Q: The target is an OpcA/G6PD domain-containing protein from Mycobacterium.

Target sequence: LAAIKSRLPGYTAGDTDLAWARITYWRALLTSAVDLTPHEPIESALVSGLGTEPALDVLAGWLASRIDGPVRRAVGELKIELVRKSETIVLSRPQEGRTATLSRTARPDALLPLARRETGECLAEDLRRLDPDEIYQSALEGIEKVQYV

Starting minibinder: GRYEQDNISYADGWLVILLFYEDDDGIIVAPPAFLEVDEYDEEIREKAKKIIEELKEAAEEVIEEGKKNGKSAEEIVEDLAEEIEKIVEKYR

Folding the sequences together gives this model.
């Protein structure tokens, strides 16, 4: 928590909790995508999107806590790139869209629903989370490793 | 349409099922199902199998109906999102 405040002025504890709940489906999808064959470790990642979106900073921190390679945070179109030896996996969505695209090197793109979670849904998830969340703590600590570009 | 790969993942209290469905025209959708669960045990594995079967049927039906009605791929995906939620709700 202290690390995120030092890197992202204006954050409060409530803002990071909401950001965490807002990225639940993104994290789930990225975990699922990494499990796709061939199984290769992720060598690097890019998290791109609005610079003022704290959810993307927490998502980058989460990736930084899970992979050994660099994780970059950039301003641009909303997309997450995961680079591994034989391919790059990209999960992207237009900023205001409701349909995401999952792209893989040398494979046809796949479409999937992934609308931004509503704030009320995010708050409900946050209220259900009563026990310490070690993955969330690791994500917050991982923000220190993120390379802002 | 045929599926290339089905993927079941469990992380941080969330079960995710990711299917890939390709229709006869080459449109590929990957309808995800998300289920919040405390433990990934045998009961949950059985639920996942049933959800997969229902998602496959729903993807085929929604895509074919959307194509007959002239819907865009995005409109079809939005219709699919509604069907996914109905399916997942049965297993909560």
């Amino acid at each position: 928590l202290a690390a995120i405040k030092s890197r992202l002025p204006g954050y409060t504890a409530g803002d990071t909790d909401l950001a965490w709940a807002r990225i639940t489906y993104w994290r789930a999808l990225l975990t699922s995508a990494v499990d796709l064959t061939p199984h290769e470790p992720i060598e690097s990642a890019l998290v791109s999107g609005l610079g003022t979106e704290p959810a993307l900073d927490v998502l980058a921190g989460w990736l930084a806590s899970r992979i050994d390679g660099p994780v970059r945070r950039a301003v641009g179109e909303l997309k997450i790139e995961l680079v591994r030896k034989s391919e790059t996996i990209v999960l992207s969505r237009p900023q205001e869209g409701r349909t995401a695209t999952l792209s893989r090197t040398a494979r046809p793109d796949a479409l999937l629903p992934l609308a931004r979670r509503e704030t009320g849904e995010c708050l409900a998830e946050d209220l259900r989370r009563l026990d310490p969340d070690e993955i969330y703590q690791s994500a917050l600590e991982g923000i220190e490793k993120v390379q802002y570009v | 349409g045929r599926y290339e790969q089905d993927n079941i993942s469990y992380a941080d209290g969330w079960l995710v099922i990711l299917l890939f469905y390709e229709d006869d025209d080459g449109i590929i959708v990957a309808p995800p199902a998300f289920l919040e669960v405390d433990e990934y045990d045998e009961e949950i594995r059985e639920k996942a199998k049933k959800i997969i079967e229902e998602l496959k049927e729903a993807a085929e039906e929604v895509i074919e109906e959307g194509k007959k009605n002239g819907k865009s791929a995005e409109e079809i995906v939005e219709d699919l999102a509604e069907e996914i939620e109905k399916i997942v709700e049965k297993y909560r």

A: All structures and binding effects here come from prediction, not laboratory measurement.

Q: Can you tell me whether the binder edits W14R, I28Y and A30V improve affinity?

A: No, predicted affinity is steady, so the baseline stays. Strand position 14 stops packing against target T24 and Y25 and puts a positive charge near target R27. Strand residue Y28 adds target D109 to its contacts with P108 and A110. Both it and loop residue V30 keep their backbone hydrogen bonds to target L111.

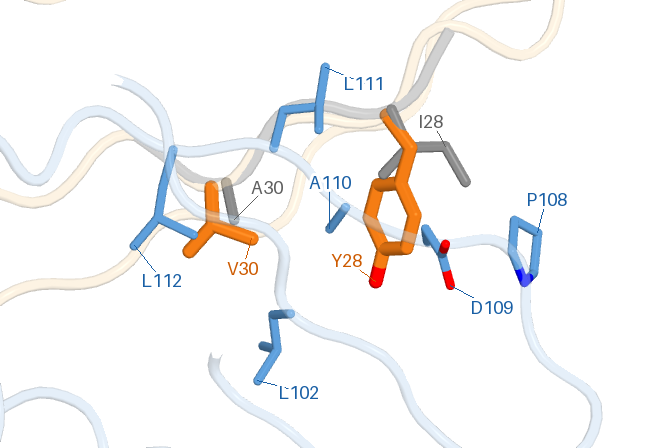
I28Y and A30V near target P108 to L112, with old side chains gray, new ones orange and target residues blue. Here and below, any dashes link polar atoms that lie close in one sampled model; only those that persist from model to model count as bonds in the text.

Q: Do the loop edits Q5H, N7T and D12E weaken binding?

A: Yes, predicted binding falls sharply. Positions 5 and 7 largely let go of target L36, and 7 loses its hydrogen bonds to target S32. E12 keeps the salt bridge to target R27 and adds R66 and W62. The losses may outweigh those gains, though no edit is isolated.

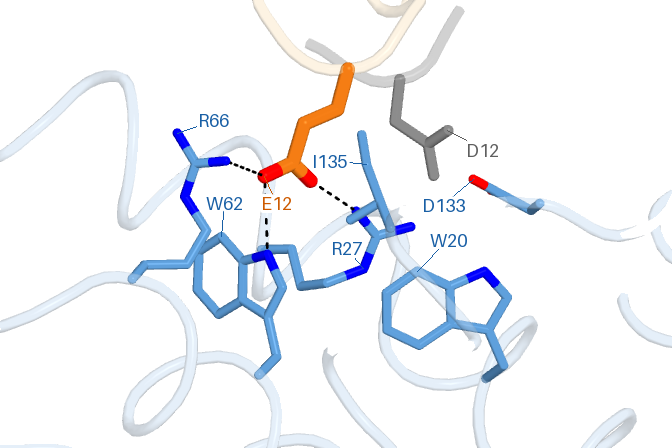
D12E near target R27, W62, R66 and I135.

Q: Estimate whether L18N improves, impairs or maintains binding.

A: It likely impairs it. This binder loop leucine only grazes target L29, S32 and L102, and asparagine no longer reaches L102. A polar amide probably suits these largely greasy surroundings poorly.

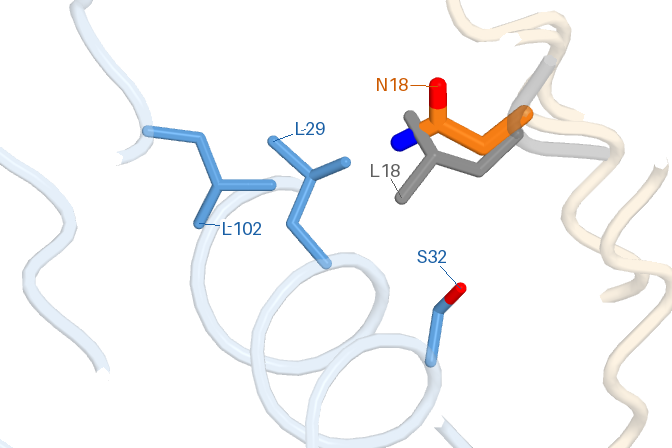
L18N near target L29, S32 and L102.

Q: Do Q5M, L18F and E74Q improve affinity?

A: No, computed affinity holds level. F18 sits more firmly against target L29 and S32, consistent with a hydrophobic preference there, while M5 loosens from target L36. Helix position 74 skims target T99 before and after.

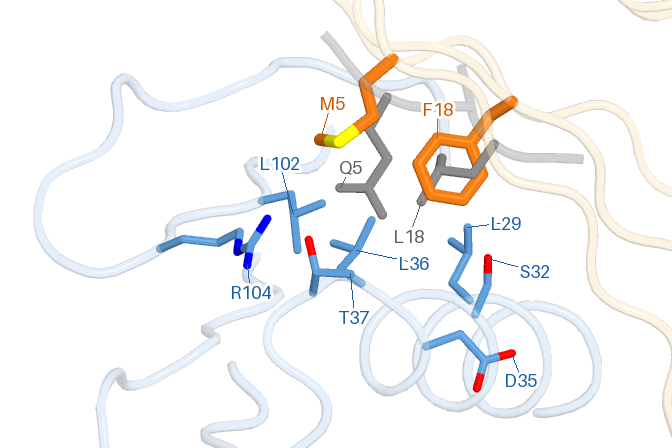
L18F and Q5M near target L29, S32, L36 and R104.

Q: Does A30Y weaken binding?

A: Yes, by a wide margin in the prediction. The tyrosine keeps the backbone bond to target L111 and adds packing on L102, A110 and L112, but binder F20 loses L102 and A110. The ring seems to crowd out F20, whereas the smaller valine is tolerated in the first design.

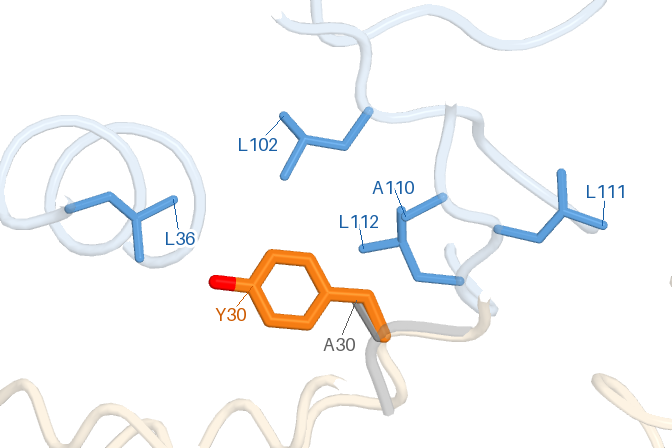
A30Y near target L102, A110, L111 and L112.

Q: Estimate the effect of D12K, L18H and A81I.

A: They likely impair binding severely, and no reliable bound arrangement emerges. In the baseline, D12 pairs with target R27, which lysine could repel. Histidine makes position 18 more polar, and isoleucine adds bulk where helix residue A81 meets target P113. Any of these could contribute.

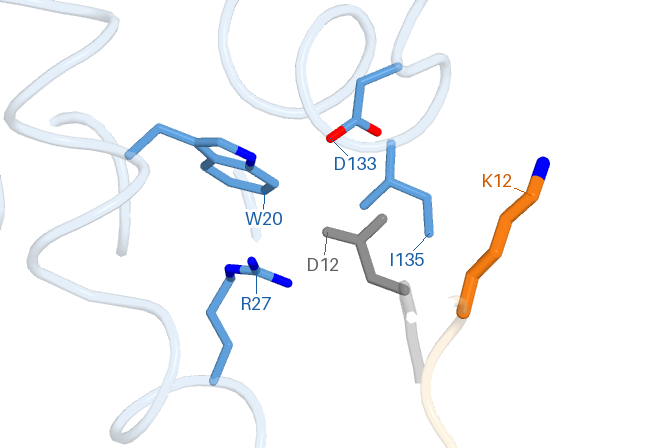
D12K overlaid on the earlier design's pose, near target R27 and I135.

Q: Can you tell me whether V16T improves affinity?

A: Yes, predicted affinity improves, and this becomes the baseline. Threonine has valine's branched, strand-friendly shape and rests on the same target residues, A28 and S32. Its hydroxyl gains no evident partner, and binder S9 loses its hydrogen bond to target D35, so the contacts don't explain the gain.

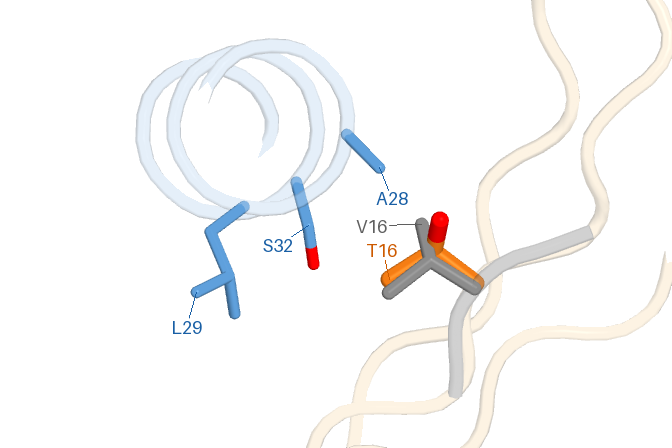
V16T near target A28, L29 and S32.

Q: Do D12Y, A81W and I84M weaken binding?

A: Yes, the predicted drop is large, and the binder's placement becomes uncertain. Tyrosine removes the charge that pairs with target R27. Tryptophan may be too big for A81's spot against target P113, a residue that binder I84 only brushes. Their effects can't be separated.

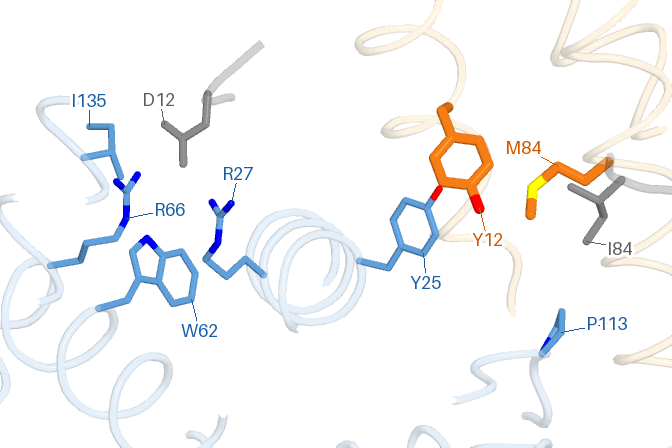
D12Y and I84M overlaid on the earlier design's pose, near target R27, P113 and I135.

Q: Estimate whether V29T improves, impairs or maintains binding.

A: It likely maintains it, and the baseline stays. This strand valine lies at the fringe of target A110 and L111. Threonine keeps only light contact with L111, and binder P32 slips off target L112. Position 29's side chain appears to contribute little.

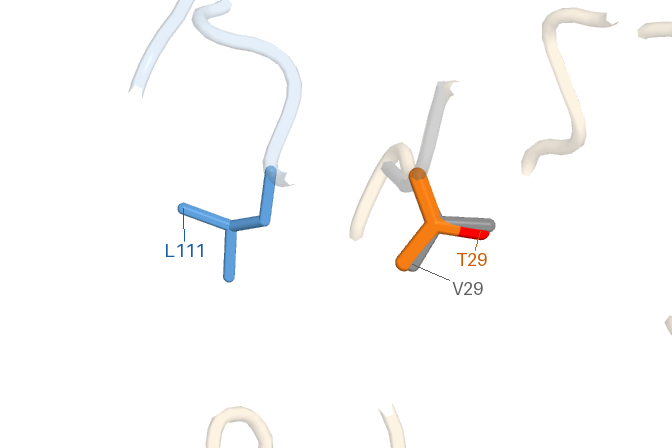
V29T near target L111.

Q: Do D12P, L18K and V77E improve affinity?

A: No, predicted affinity drops steeply, with no dependable pose to inspect. Proline removes the charge facing target R27 and constrains the loop. The other edits put charges in largely hydrophobic places, notably where helix residue V77 nestles against target T99, L111, L112 and P113. Each is a plausible cause.

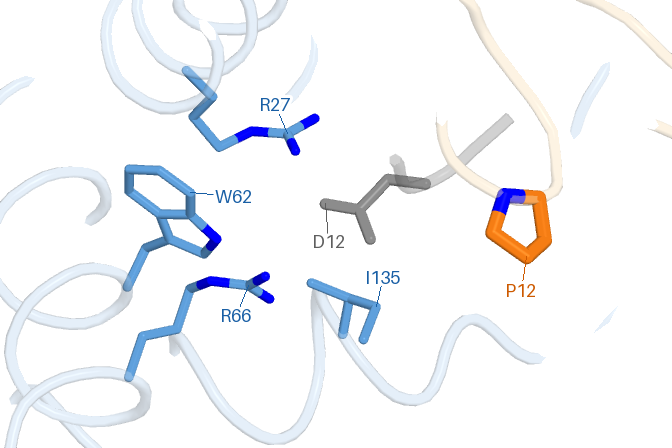
D12P overlaid on the earlier design's pose, near target R27, R66 and I135.

Q: Do W14Y, T16V and V77A weaken binding?

A: Yes, modelled binding is far weaker. Y14 still covers target T24 and Y25, and V16 undoes the earlier favorable edit. Of V77's target partners, alanine keeps only P113, losing T99, L111 and L112. That lost packing may add to the cost of the reversal.

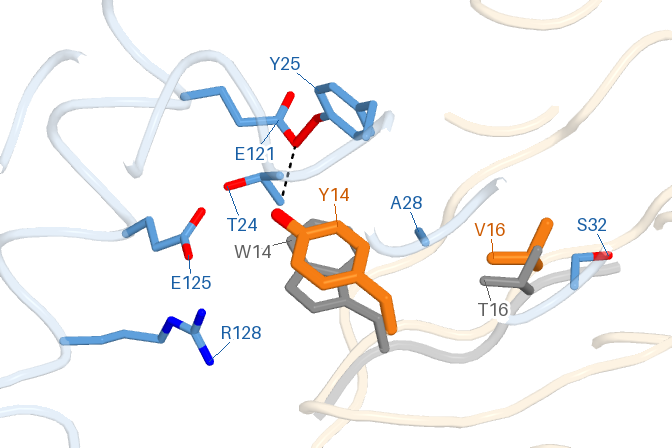
W14Y and T16V near target T24, Y25, A28 and S32.

Q: Estimate the effect of I8L, W14F and E78Q.

A: They likely impair binding. Strand position 8 loses its faint contact with target D35, and F14 keeps target T24 but not Y25. Helix position 78 trades a salt bridge with target R98 for hydrogen bonds to R98 and T99. Losing that charge pairing may matter, but it isn't tested alone.

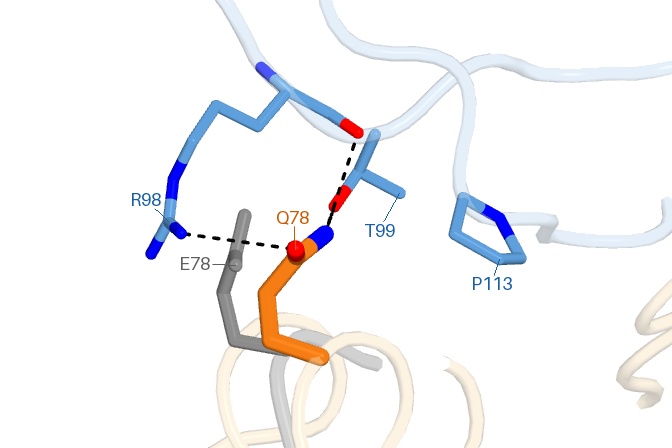
E78Q near target R98 and T99.

Q: Can you tell me whether S9T, V29Y and E78D improve affinity?

A: Yes, predicted affinity rises, and all three enter the baseline. Strand residue T9 keeps target S32, adds packing on T31, perhaps through its extra methyl, and hydrogen-bonds to D35. The shorter D78 retains the salt bridge to target R98, while Y29 only grazes target L111. The credit belongs to the set.

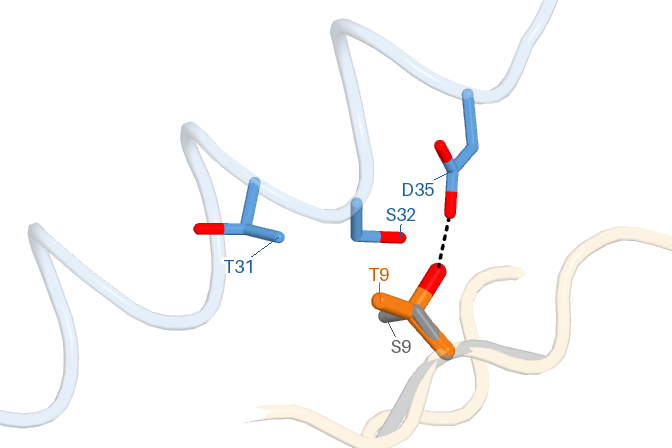
S9T near target T31, S32 and D35.

Q: Do Q5E, I28V and L80I weaken binding?

A: No, predicted binding looks unaffected, and the baseline stays. Position 5, lacking a stable partner in this baseline, gains a salt bridge to target R104 without net benefit. V28 preserves the packing on target P108 and A110 and the backbone bond to L111. Helix position 80 stays off the interface.

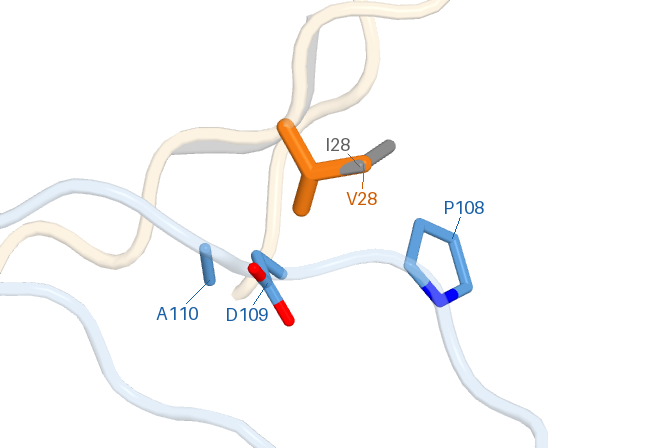
I28V near target P108, D109 and A110.

Q: Estimate whether W14R alone improves, impairs or maintains binding.

A: It likely maintains it. Arginine again gives up target T24 and Y25 and approaches the like-charged R27, and binder E36 loses its salt bridge to target R128. Binder Q5 picks up target L36 and T37, which might compensate. The tryptophan seems more dispensable than its contacts suggest.

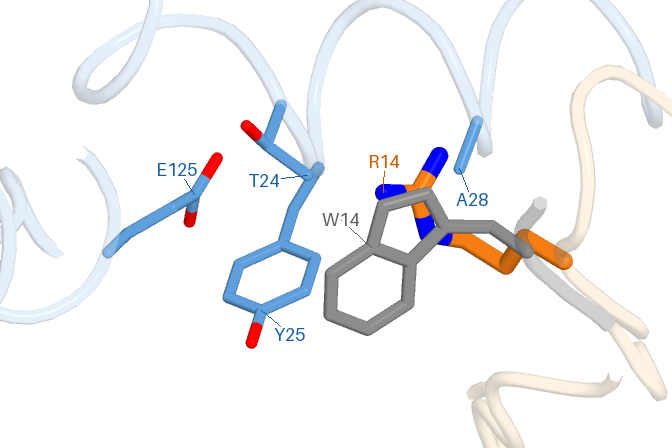
W14R near target T24, Y25, A28 and E125.

Q: Which design is best overall?

A: The one carrying S9T, V16T, V29Y and E78D. Its predicted binding is far better than the starting design's, and its interface is modelled with confidence.

Final sequence: GRYEQDNITYADGWLTILLFYEDDDGIIYAPPAFLEVDEYDEEIREKAKKIIEELKEAAEEVIEEGKKNGKSAEEIVDDLAEEIEKIVEKYR

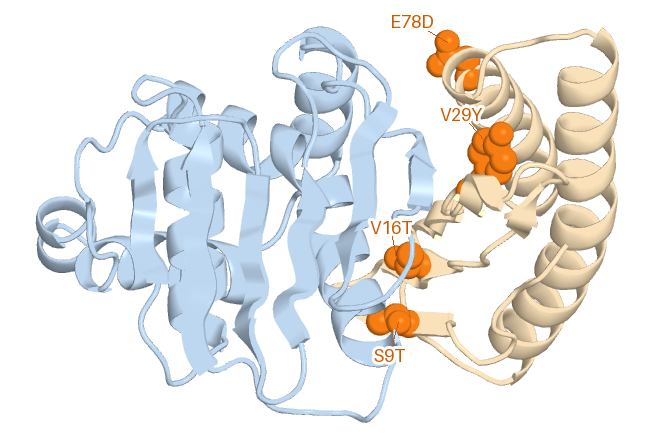
The final complex, with the target pale blue, the binder pale orange and side chains that differ from the start as orange spheres.

Q: What does this target want from a binder?

A: The predictions favor backbone hydrogen bonds from binder positions 28 and 30 to target L111, surrounded by hydrophobic packing. Binder F20 covers target L36, L102 and A110, while binder P32, V77 and A81 gather around target P113. Position 30 does best kept small, and 28 appears to accept several sizes.

Along the target helix bearing S32, the predictions favor threonine at binder position 16, a hydrophobic residue at 18, and the hydrogen bonds of N7 and T9. Binder D12 and D78 supply acids for target arginines, R27 and R66 for the former and R98 for the latter. Positions 14 and 29 look more forgiving.

The clearest things to avoid are tyrosine at 30 and asparagine at 18. Replacing D12, enlarging A81, and shrinking or charging V77 all accompany large predicted losses, though only in combination with other edits. Extra contacts alone don't ensure better predicted binding, especially when they displace a neighbor's.